Q: The target is the cellulose biosynthesis protein BcsD from Halomonadaceae: MTNPNVDTQTYLAYYTQDHCSPQWQRFLTLMFDELLTQADHEGATGFLRHIGSRLAAEWPLGEYDTLEALERSVNDALRQLDWGWVAIRPQDNHLVIQHYAFPIPSTSETSLEQSFQAVSAVLEGVYSTWINEQGGSEKTPLRCVDTNVTLRSLTFHYGR

The starting minibinder is: SELFDDPYEQAKHEIRAAQYYGLPPDEAIQVIQDYIEEAGEVDPSELDYLIEIAEDVAPDDEEYLERLDALRQ

Structure prediction before any mutation:
Amino acid sequence: MTNPNVDTQTYLAYYTQDHCSPQWQRFLTLMFDELLTQADHEGATGFLRHIGSRLAAEWPLGEYDTLEALERSVNDALRQLDWGWVAIRPQDNHLVIQHYAFPIPSTSETSLEQSFQAVSAVLEGVYSTWINEQGGSEKTPLRCVDTNVTLRSLTFHYGR
Amino acid sequence: SELFDDPYEQAKHEIRAAQYYGLPPDEAIQVIQDYIEEAGEVDPSELDYLIEIAEDVAPDDEEYLERLDALRQ
Repeated sequence: MTNPNVDTQTYLAYYTQDHCSPQWQRFLTLMFDELLTQADHEGATGFLRHIGSRLAAEWPLGEYDTLEALERSVNDALRQLDWGWVAIRPQDNHLVIQHYAFPIPSTSETSLEQSFQAVSAVLEGVYSTWINEQGGSEKTPLRCVDTNVTLRSLTFHYGR
Repeated sequence: SELFDDPYEQAKHEIRAAQYYGLPPDEAIQVIQDYIEEAGEVDPSELDYLIEIAEDVAPDDEEYLERLDALRQ
């Protein structure tokens, strides 16, 4: 029973946990913890970005003429992965990519923070690779600029 | 809603949430009706896109799809 006036933050937190399978949650929590607590933190995030790039290369989107068509294509792919959804919108000098409802694996508050870091790196690789498919003569940086634990959301900027 | 000042972005978010969480199709209809009311002067390309993504909430429900198409008026 859903109250129409319940804000989006509460609703997303409830359903995000329903979409995080026990295998995903347990295995990846430990793997991310091991990767991110090793001495070479930059190497760990680089590895995770590479994994994201490999995943995107296995699931190419193709080229699209409009931002709405790109957004729809990304959302179709995310739905098949059960990885939530995205809103893509233009700003003056960059694109904003807001990713909602990713199944962030966690067994504690500490592991949640680490998993956000790991997922941010993976998704930087995914989105960088997918956006580069749309054309461009130079690699444009894509970075996670914000995470929201309550919304289970991540915000990326593509540009500059 | 505190998440979005732009009615279009708010509507896109609510339709995607309805799709992802399996909410009743009537909620997607209401989202688009609220967008039309809030936007004042409706951009036809925005409305077309909202209807397009809302179709995925119940793609096999012909009555729902007819109700969505009727919102183009």

A: All structures here are computed, and so is every verdict on whether a change strengthens, weakens or preserves binding.

Q: What comes of p.Arg16Ile, p.Tyr20Asp and p.Tyr21Trp in the binder's first helix?

A: All three original residues lie against target Trp85. Arg16 also meets target Asn75, Tyr21 meets Tyr11, and Tyr20 hydrogen-bonds to His19 and Asp82. The mutant is predicted to be strongly deleterious, and no reliable complex emerges. Disturbing three neighbours of Trp85 at once may be too much, and Asp20 could repel target Asp82.

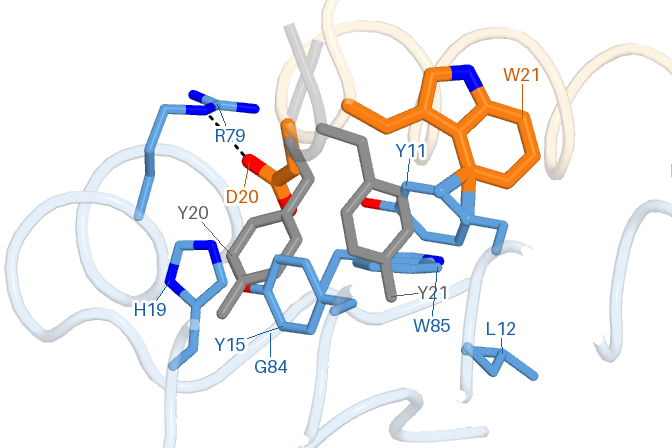
Binder p.Tyr20Asp and p.Tyr21Trp with target Tyr11, His19 and Trp85, with old side chains gray, new ones orange and target residues blue. The close-ups each come from a single predicted structure, whose polar contacts are dashed; a bond that most other predictions lack is treated as absent in the text.

Q: And p.Arg16Gln, p.Leu23Arg and p.Tyr49His?

A: Arg16 rests on target Asn75 and Trp85, loop residue Leu23 has no steady partner, and Tyr49, in the third helix, hydrogen-bonds to target Glu71 and the Glu68 backbone. The predicted effect is neutral. The binder shifts, Gln16 hydrogen-bonds to target Glu71 and the Val86 backbone, His49 packs against Glu68, and Arg23 grazes Tyr15. The new bonds may offset those lost with Tyr49. The starting sequence remains the working design.

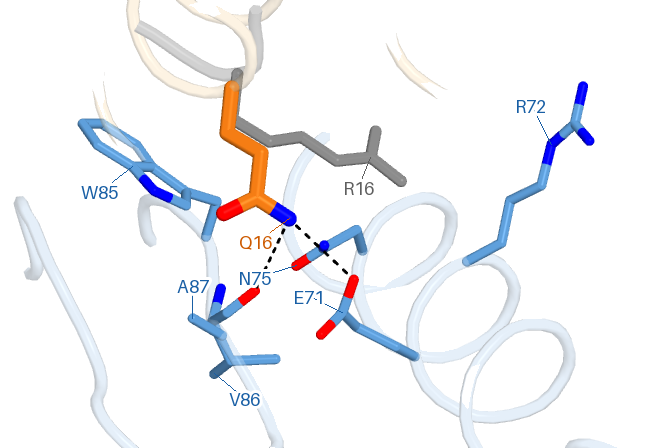
Binder p.Arg16Gln with target Glu71, Asn75, Trp85 and Val86.

Q: What about p.Tyr21Ile, p.Leu23Phe and p.Tyr49Arg?

A: Tyr21 sits against target Tyr11 and Trp85, Leu23 is free, and Tyr49 engages Glu68 and Glu71. This set is predicted to be deleterious. In a shifted pose, Ile21 and Phe23 both touch target Tyr11, but position 21 leaves Trp85. Arg49 pairs with target Glu71 while binder Lys12 loses that salt bridge, and its closeness to positive target Arg72 probably adds a cost.

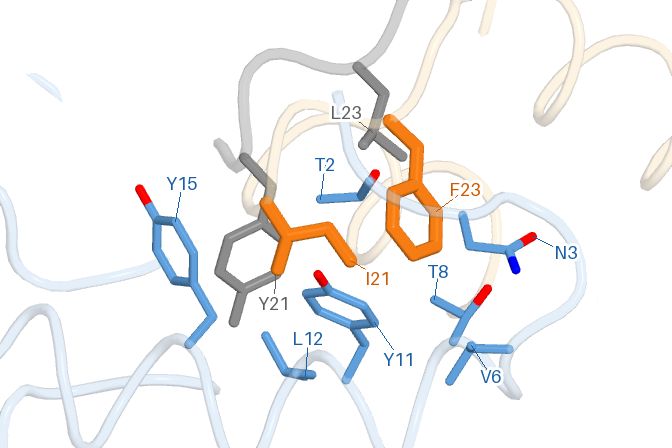
Binder p.Tyr21Ile and p.Leu23Phe with target Thr8, Tyr11, Leu12 and Tyr15.

Q: How do p.Lys12Val, p.Tyr21Ile and p.Tyr49Glu fare?

A: Lys12, in the first helix, and Tyr49 both bond to target Glu71, while Tyr21 touches Tyr11 and Trp85. The prediction is strongly deleterious, without a dependable pose. Removing a positive charge and adding a negative one beside target Glu68 and Glu71 plausibly spoils that patch.

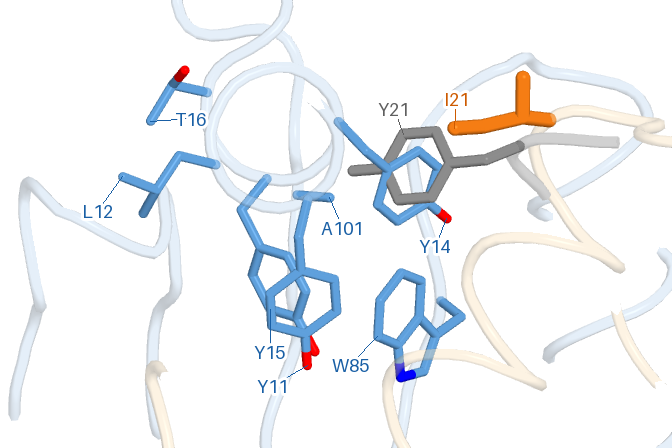
Binder p.Tyr21Ile with target Tyr11, Tyr15 and Trp85.

Q: Suppose the substitutions are p.Leu3Phe, p.Tyr21Trp and p.Leu23Ile.

A: Neither loop leucine has a lasting contact, and Tyr21 lies on target Tyr11 and Trp85. The combination is predicted to be deleterious. Phe3 reaches target Arg89, Val96 and Gln98, Ile23 stays free, and Trp21 trades Trp85 for Leu12. The binder shifts and its Gln19 leaves target Arg79, losses that may outweigh the added packing.

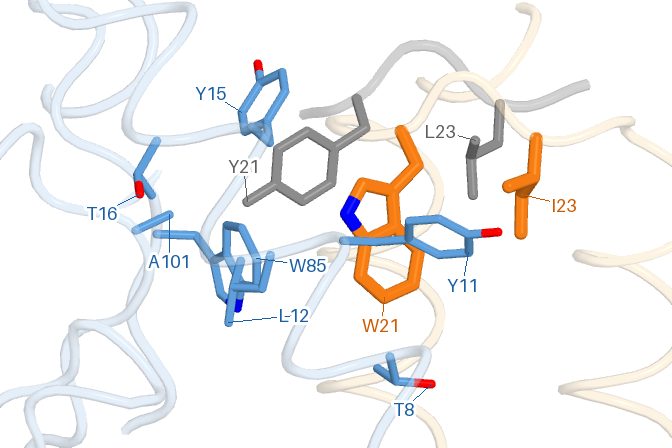
Binder p.Tyr21Trp and p.Leu23Ile with target Tyr11, Leu12 and Trp85.

Q: What happens with p.His13Asn, p.Tyr20His and p.Leu23Asp?

A: His13, in the first helix, leans on target strand residues Trp85 and Tyr100. Tyr20 bonds to target His19 and Asp82, and Leu23 is unpartnered. This mutant is predicted to be beneficial and becomes the working design. Asn13 hydrogen-bonds to target Trp85 and Asp23 to Tyr11, while His20 gives up the tyrosine's bonds but stays on Gly84 and Trp85. The binder resettles, with its Arg16 pairing with target Glu71. Smaller polar side chains may allow a better fit, though none can be credited alone.

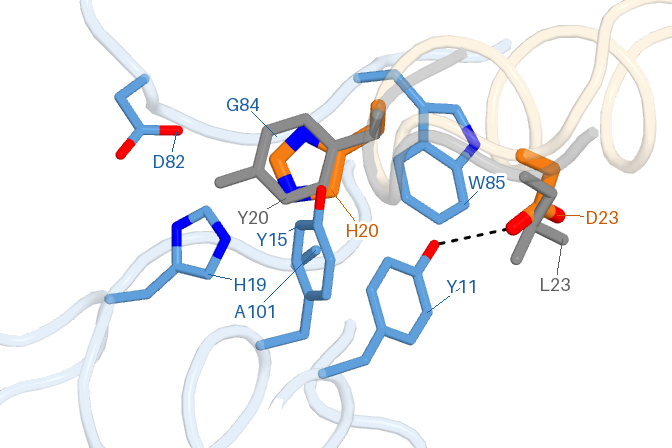
Binder p.Tyr20His and p.Leu23Asp with target Tyr11, Gly84 and Trp85.

Q: From there, what do p.Ala17Val, p.Asp23Ser and p.Tyr49Pro do?

A: Ala17, in the first helix, abuts target Trp85, Asp23 bonds to Tyr11, and Tyr49 covers Glu68 and Glu71. They are predicted to be strongly deleterious, leaving no credible complex. Valine may crowd Trp85, and proline, lacking a backbone NH, could disrupt the third helix.

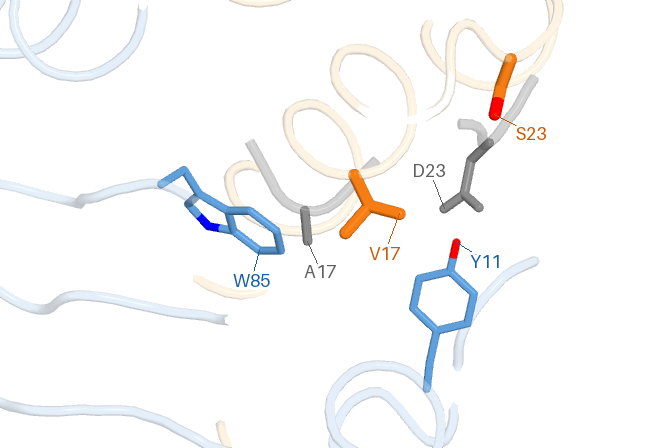
Binder p.Ala17Val and p.Asp23Ser with target Tyr11 and Trp85.

Q: And p.Lys12Arg, p.Arg16Tyr and p.Tyr49Glu?

A: All three original residues bond to target Glu71, and Arg16 also lies on Asn75 and Trp85. A deleterious effect is predicted. Arg12 keeps its salt bridge, Tyr16 packs without one, and Glu49 turns to target Arg72, which binder Asp56 releases as the pose moves. Target Glu71 thus loses two polar partners, a possible cause.

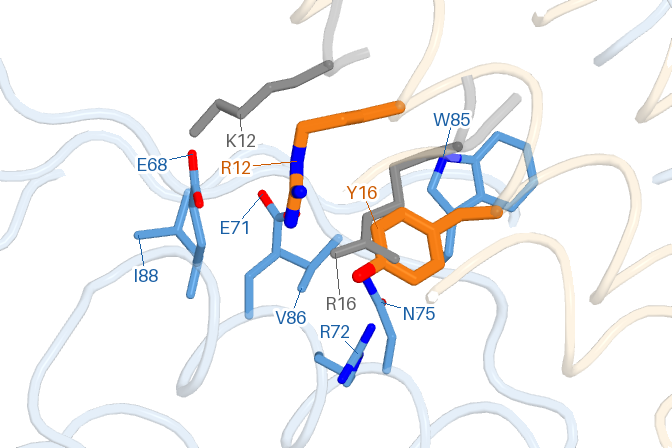
Binder p.Arg16Tyr and p.Lys12Arg with target Glu68, Glu71, Asn75 and Trp85.

Q: What of p.Lys12Arg, p.Arg16Met and p.Asp56Tyr?

A: Lys12 and Arg16 form salt bridges with target Glu71. Asp56, in the third helix, forms one with Arg72, though it sits near negative Asp76. The mutant is predicted to be strongly deleterious, and its placement is uncertain. Methionine and tyrosine cannot replace two ion pairs, which may explain it.

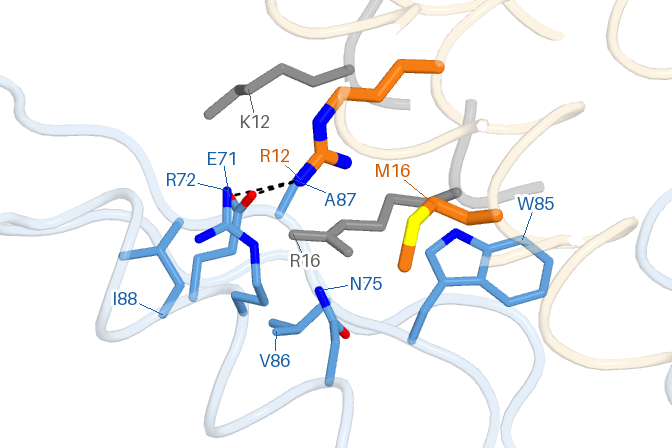
Binder p.Arg16Met and p.Lys12Arg with target Glu71, Arg72 and Trp85.

Q: How about p.Arg16Trp, p.Gln19Arg and p.Asp23Leu?

A: Arg16 spans target Glu71, Asn75 and Trp85, first-helix Gln19 touches Arg79, and Asp23 bonds to Tyr11. The predicted effect is beneficial, making this the working design. Trp16 packs against target Glu71, Arg72, Asn75 and Trp85 and hydrogen-bonds to Glu71, so its indole seems to supply both breadth and a donor. Arg19 pairs with target Asp76 and bonds to the Asn75 backbone, despite positive Arg79 nearby. Leu23 rests on target Tyr11, and binder Lys12 gains a bond to the target's Ile88 backbone. The credit cannot be divided.

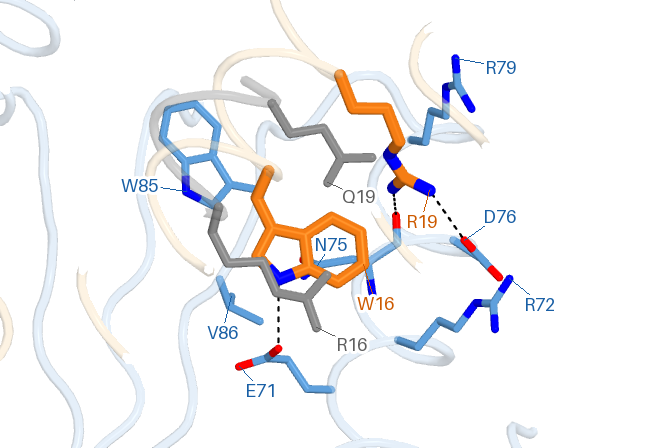
Binder p.Arg16Trp and p.Gln19Arg with target Glu71, Asn75, Asp76, Arg79 and Trp85.

Q: What follows from p.Gln10Asn, p.Ala17Tyr and p.Tyr49Glu?

A: Gln10, in the first helix, brushes target Asn5, Ala17 meets Trp85, and Tyr49 bonds to Glu68 and Glu71. This is predicted to be strongly deleterious. Asn10 touches target Thr2, Tyr17 lies on Leu12 and Trp85, and Glu49 pairs with Arg72 but sits near Glu68. Bulk and repulsion may both displace the binder, whose Lys12 loses its backbone bond.

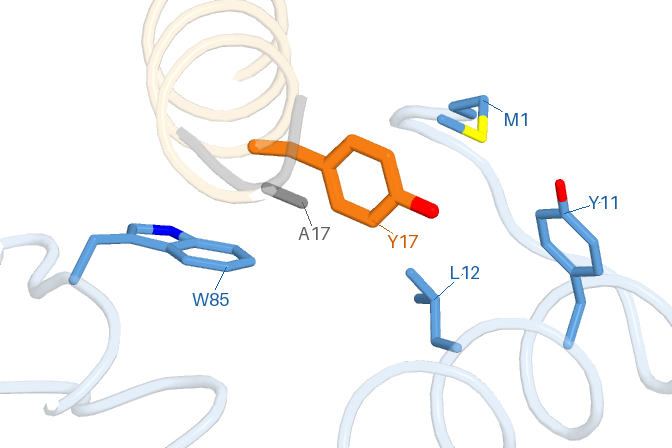
Binder p.Ala17Tyr with target Tyr11, Leu12 and Trp85.

Q: And p.Phe4Lys, p.Asn13Lys and p.Tyr49Phe?

A: Loop residue Phe4 skims target Asn5, Gln9 and Tyr100, Asn13 bonds to Trp85, and Tyr49 bonds to Glu68 and Glu71. The mutant is predicted to be neutral and is not kept. The pose shifts, Lys4 finds no partner, and Lys13 lies along target Trp85 and Ala87, bonding to Gln98 and Tyr100. Phe49 still packs on both glutamates, suggesting that the ring matters more than the hydroxyl, unless Lys13 compensates.

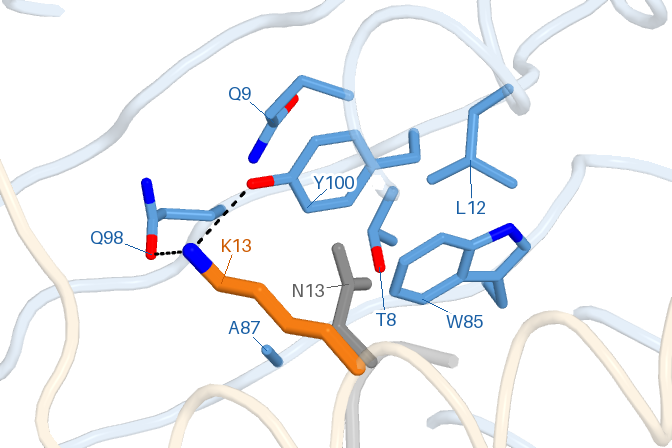
Binder p.Asn13Lys with target Trp85, Ala87, Gln98 and Tyr100.

Q: What do p.Tyr8Trp, p.Glu14Tyr and p.Glu37Lys bring?

A: In the first helix, Tyr8 hydrogen-bonds to target Glu68 and Glu14 grazes Thr8. Glu37, in the second, has no steady partner. The set is predicted to be deleterious. Tyr14 reaches target Tyr11 and Lys37 stays free, but Trp8 hardly meets Glu68. That lost bond may contribute, as may binder Leu3 and His20 leaving target Arg89 and Ala101.

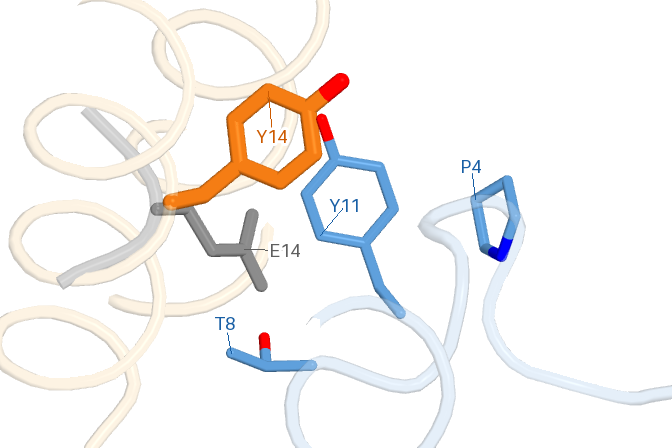
Binder p.Glu14Tyr with target Pro4, Thr8 and Tyr11.

Q: What about p.Asp5Ser, p.Glu14Gln and p.Glu37Asp?

A: Loop residue Asp5 and Glu37 make no lasting contact, and Glu14 only skims target Thr8. The prediction is neutral, so the working design stands. Gln14 touches target Tyr11 and binder Tyr21 picks up target Thr16, while Ser5 and Asp37 remain free. Mild changes at the margins seem to matter little.

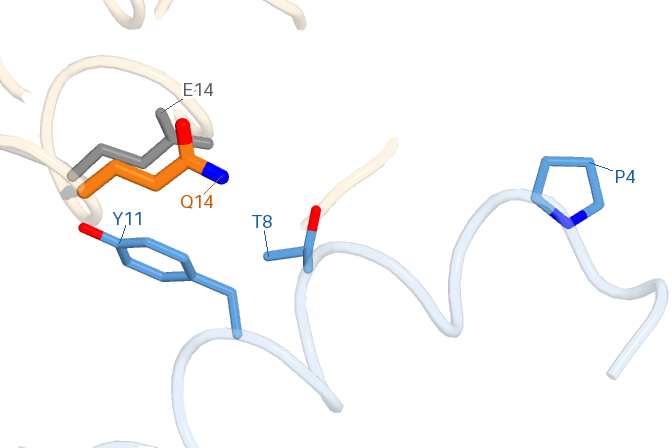
Binder p.Glu14Gln with target Pro4, Thr8 and Tyr11.

Q: How do p.Gln10Glu, p.Ala17Lys and p.Ile53Met turn out?

A: Gln10 brushes target Asn5, Ala17 sits on Trp85, and third-helix Ile53 packs against Arg72. They are predicted to be strongly deleterious. Glu10 has no partner, Met53 merely grazes target Glu71, and binder Tyr8 loses its bond to target Glu68. Lys17 still touches target Trp85, but a long, charged side chain probably suits alanine's spot poorly.

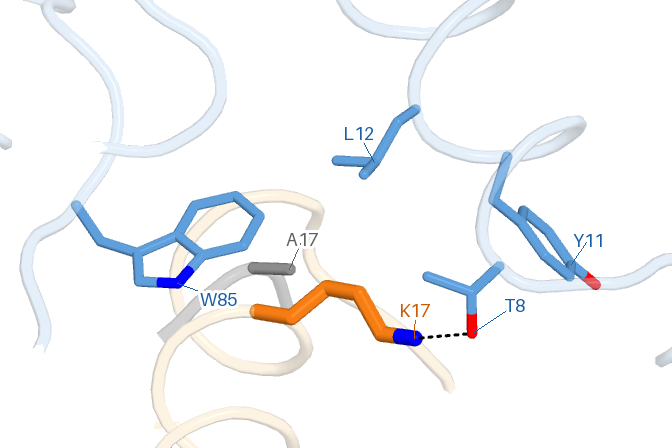
Binder p.Ala17Lys with target Tyr11, Leu12 and Trp85.

Q: And p.Lys12Arg, p.Ala17Val and p.Glu52Pro?

A: Lys12 bonds to target Glu71 and the Ile88 backbone, Ala17 meets Trp85, and third-helix Glu52 pairs with Arg72. The mutant is predicted to be strongly deleterious, with no trustworthy pose. Proline removes a salt bridge and may bend the helix, while valine again adds bulk beside Trp85.

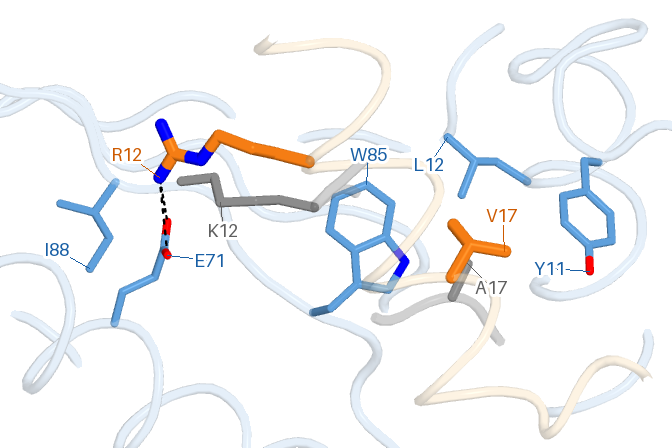
Binder p.Lys12Arg and p.Ala17Val with target Glu71, Trp85 and Ile88.

Q: Which design is best overall?

A: It carries p.His13Asn, p.Arg16Trp, p.Gln19Arg and p.Tyr20His, with position 23 back to leucine. Its interface is confidently modelled, and it is predicted to be far better than the start: SELFDDPYEQAKNEIWAARHYGLPPDEAIQVIQDYIEEAGEVDPSELDYLIEIAEDVAPDDEEYLERLDALRQ

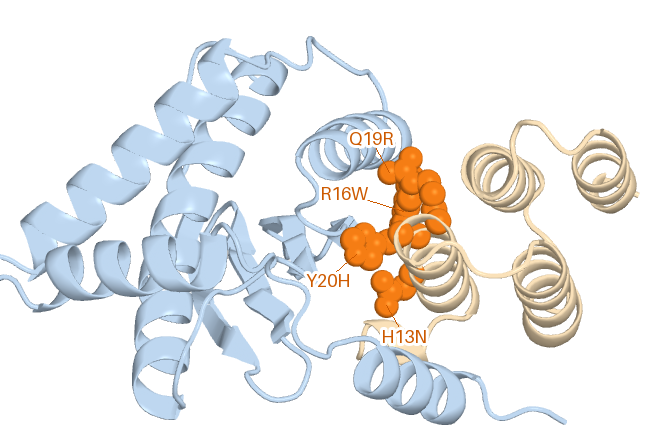
The final complex, with the target pale blue, the binder pale orange and side chains that differ from the start as orange spheres.

Q: What does this target want from a binder?

A: The predictions favor a first helix fitted around target Trp85, with a polar side chain at binder position 13, tryptophan at 16, alanine at 17, histidine at 20 and tyrosine at 21. On the adjoining target helix, they favor hydrogen-bond donors and matching charges: binder Tyr8 for Glu68, Lys12 for Glu71, Arg19 for Asp76, and Glu52, alongside Ile53, for Arg72. Binder position 49 appears to need an aromatic ring against target Glu68, whereas position 23 accepts both polar and nonpolar residues.

They disfavor larger residues at 17, glutamate or arginine at 49, replacement of Lys12 or Tyr21, and proline in the third helix. Since every substitution comes with others, these preferences are inferences from combinations.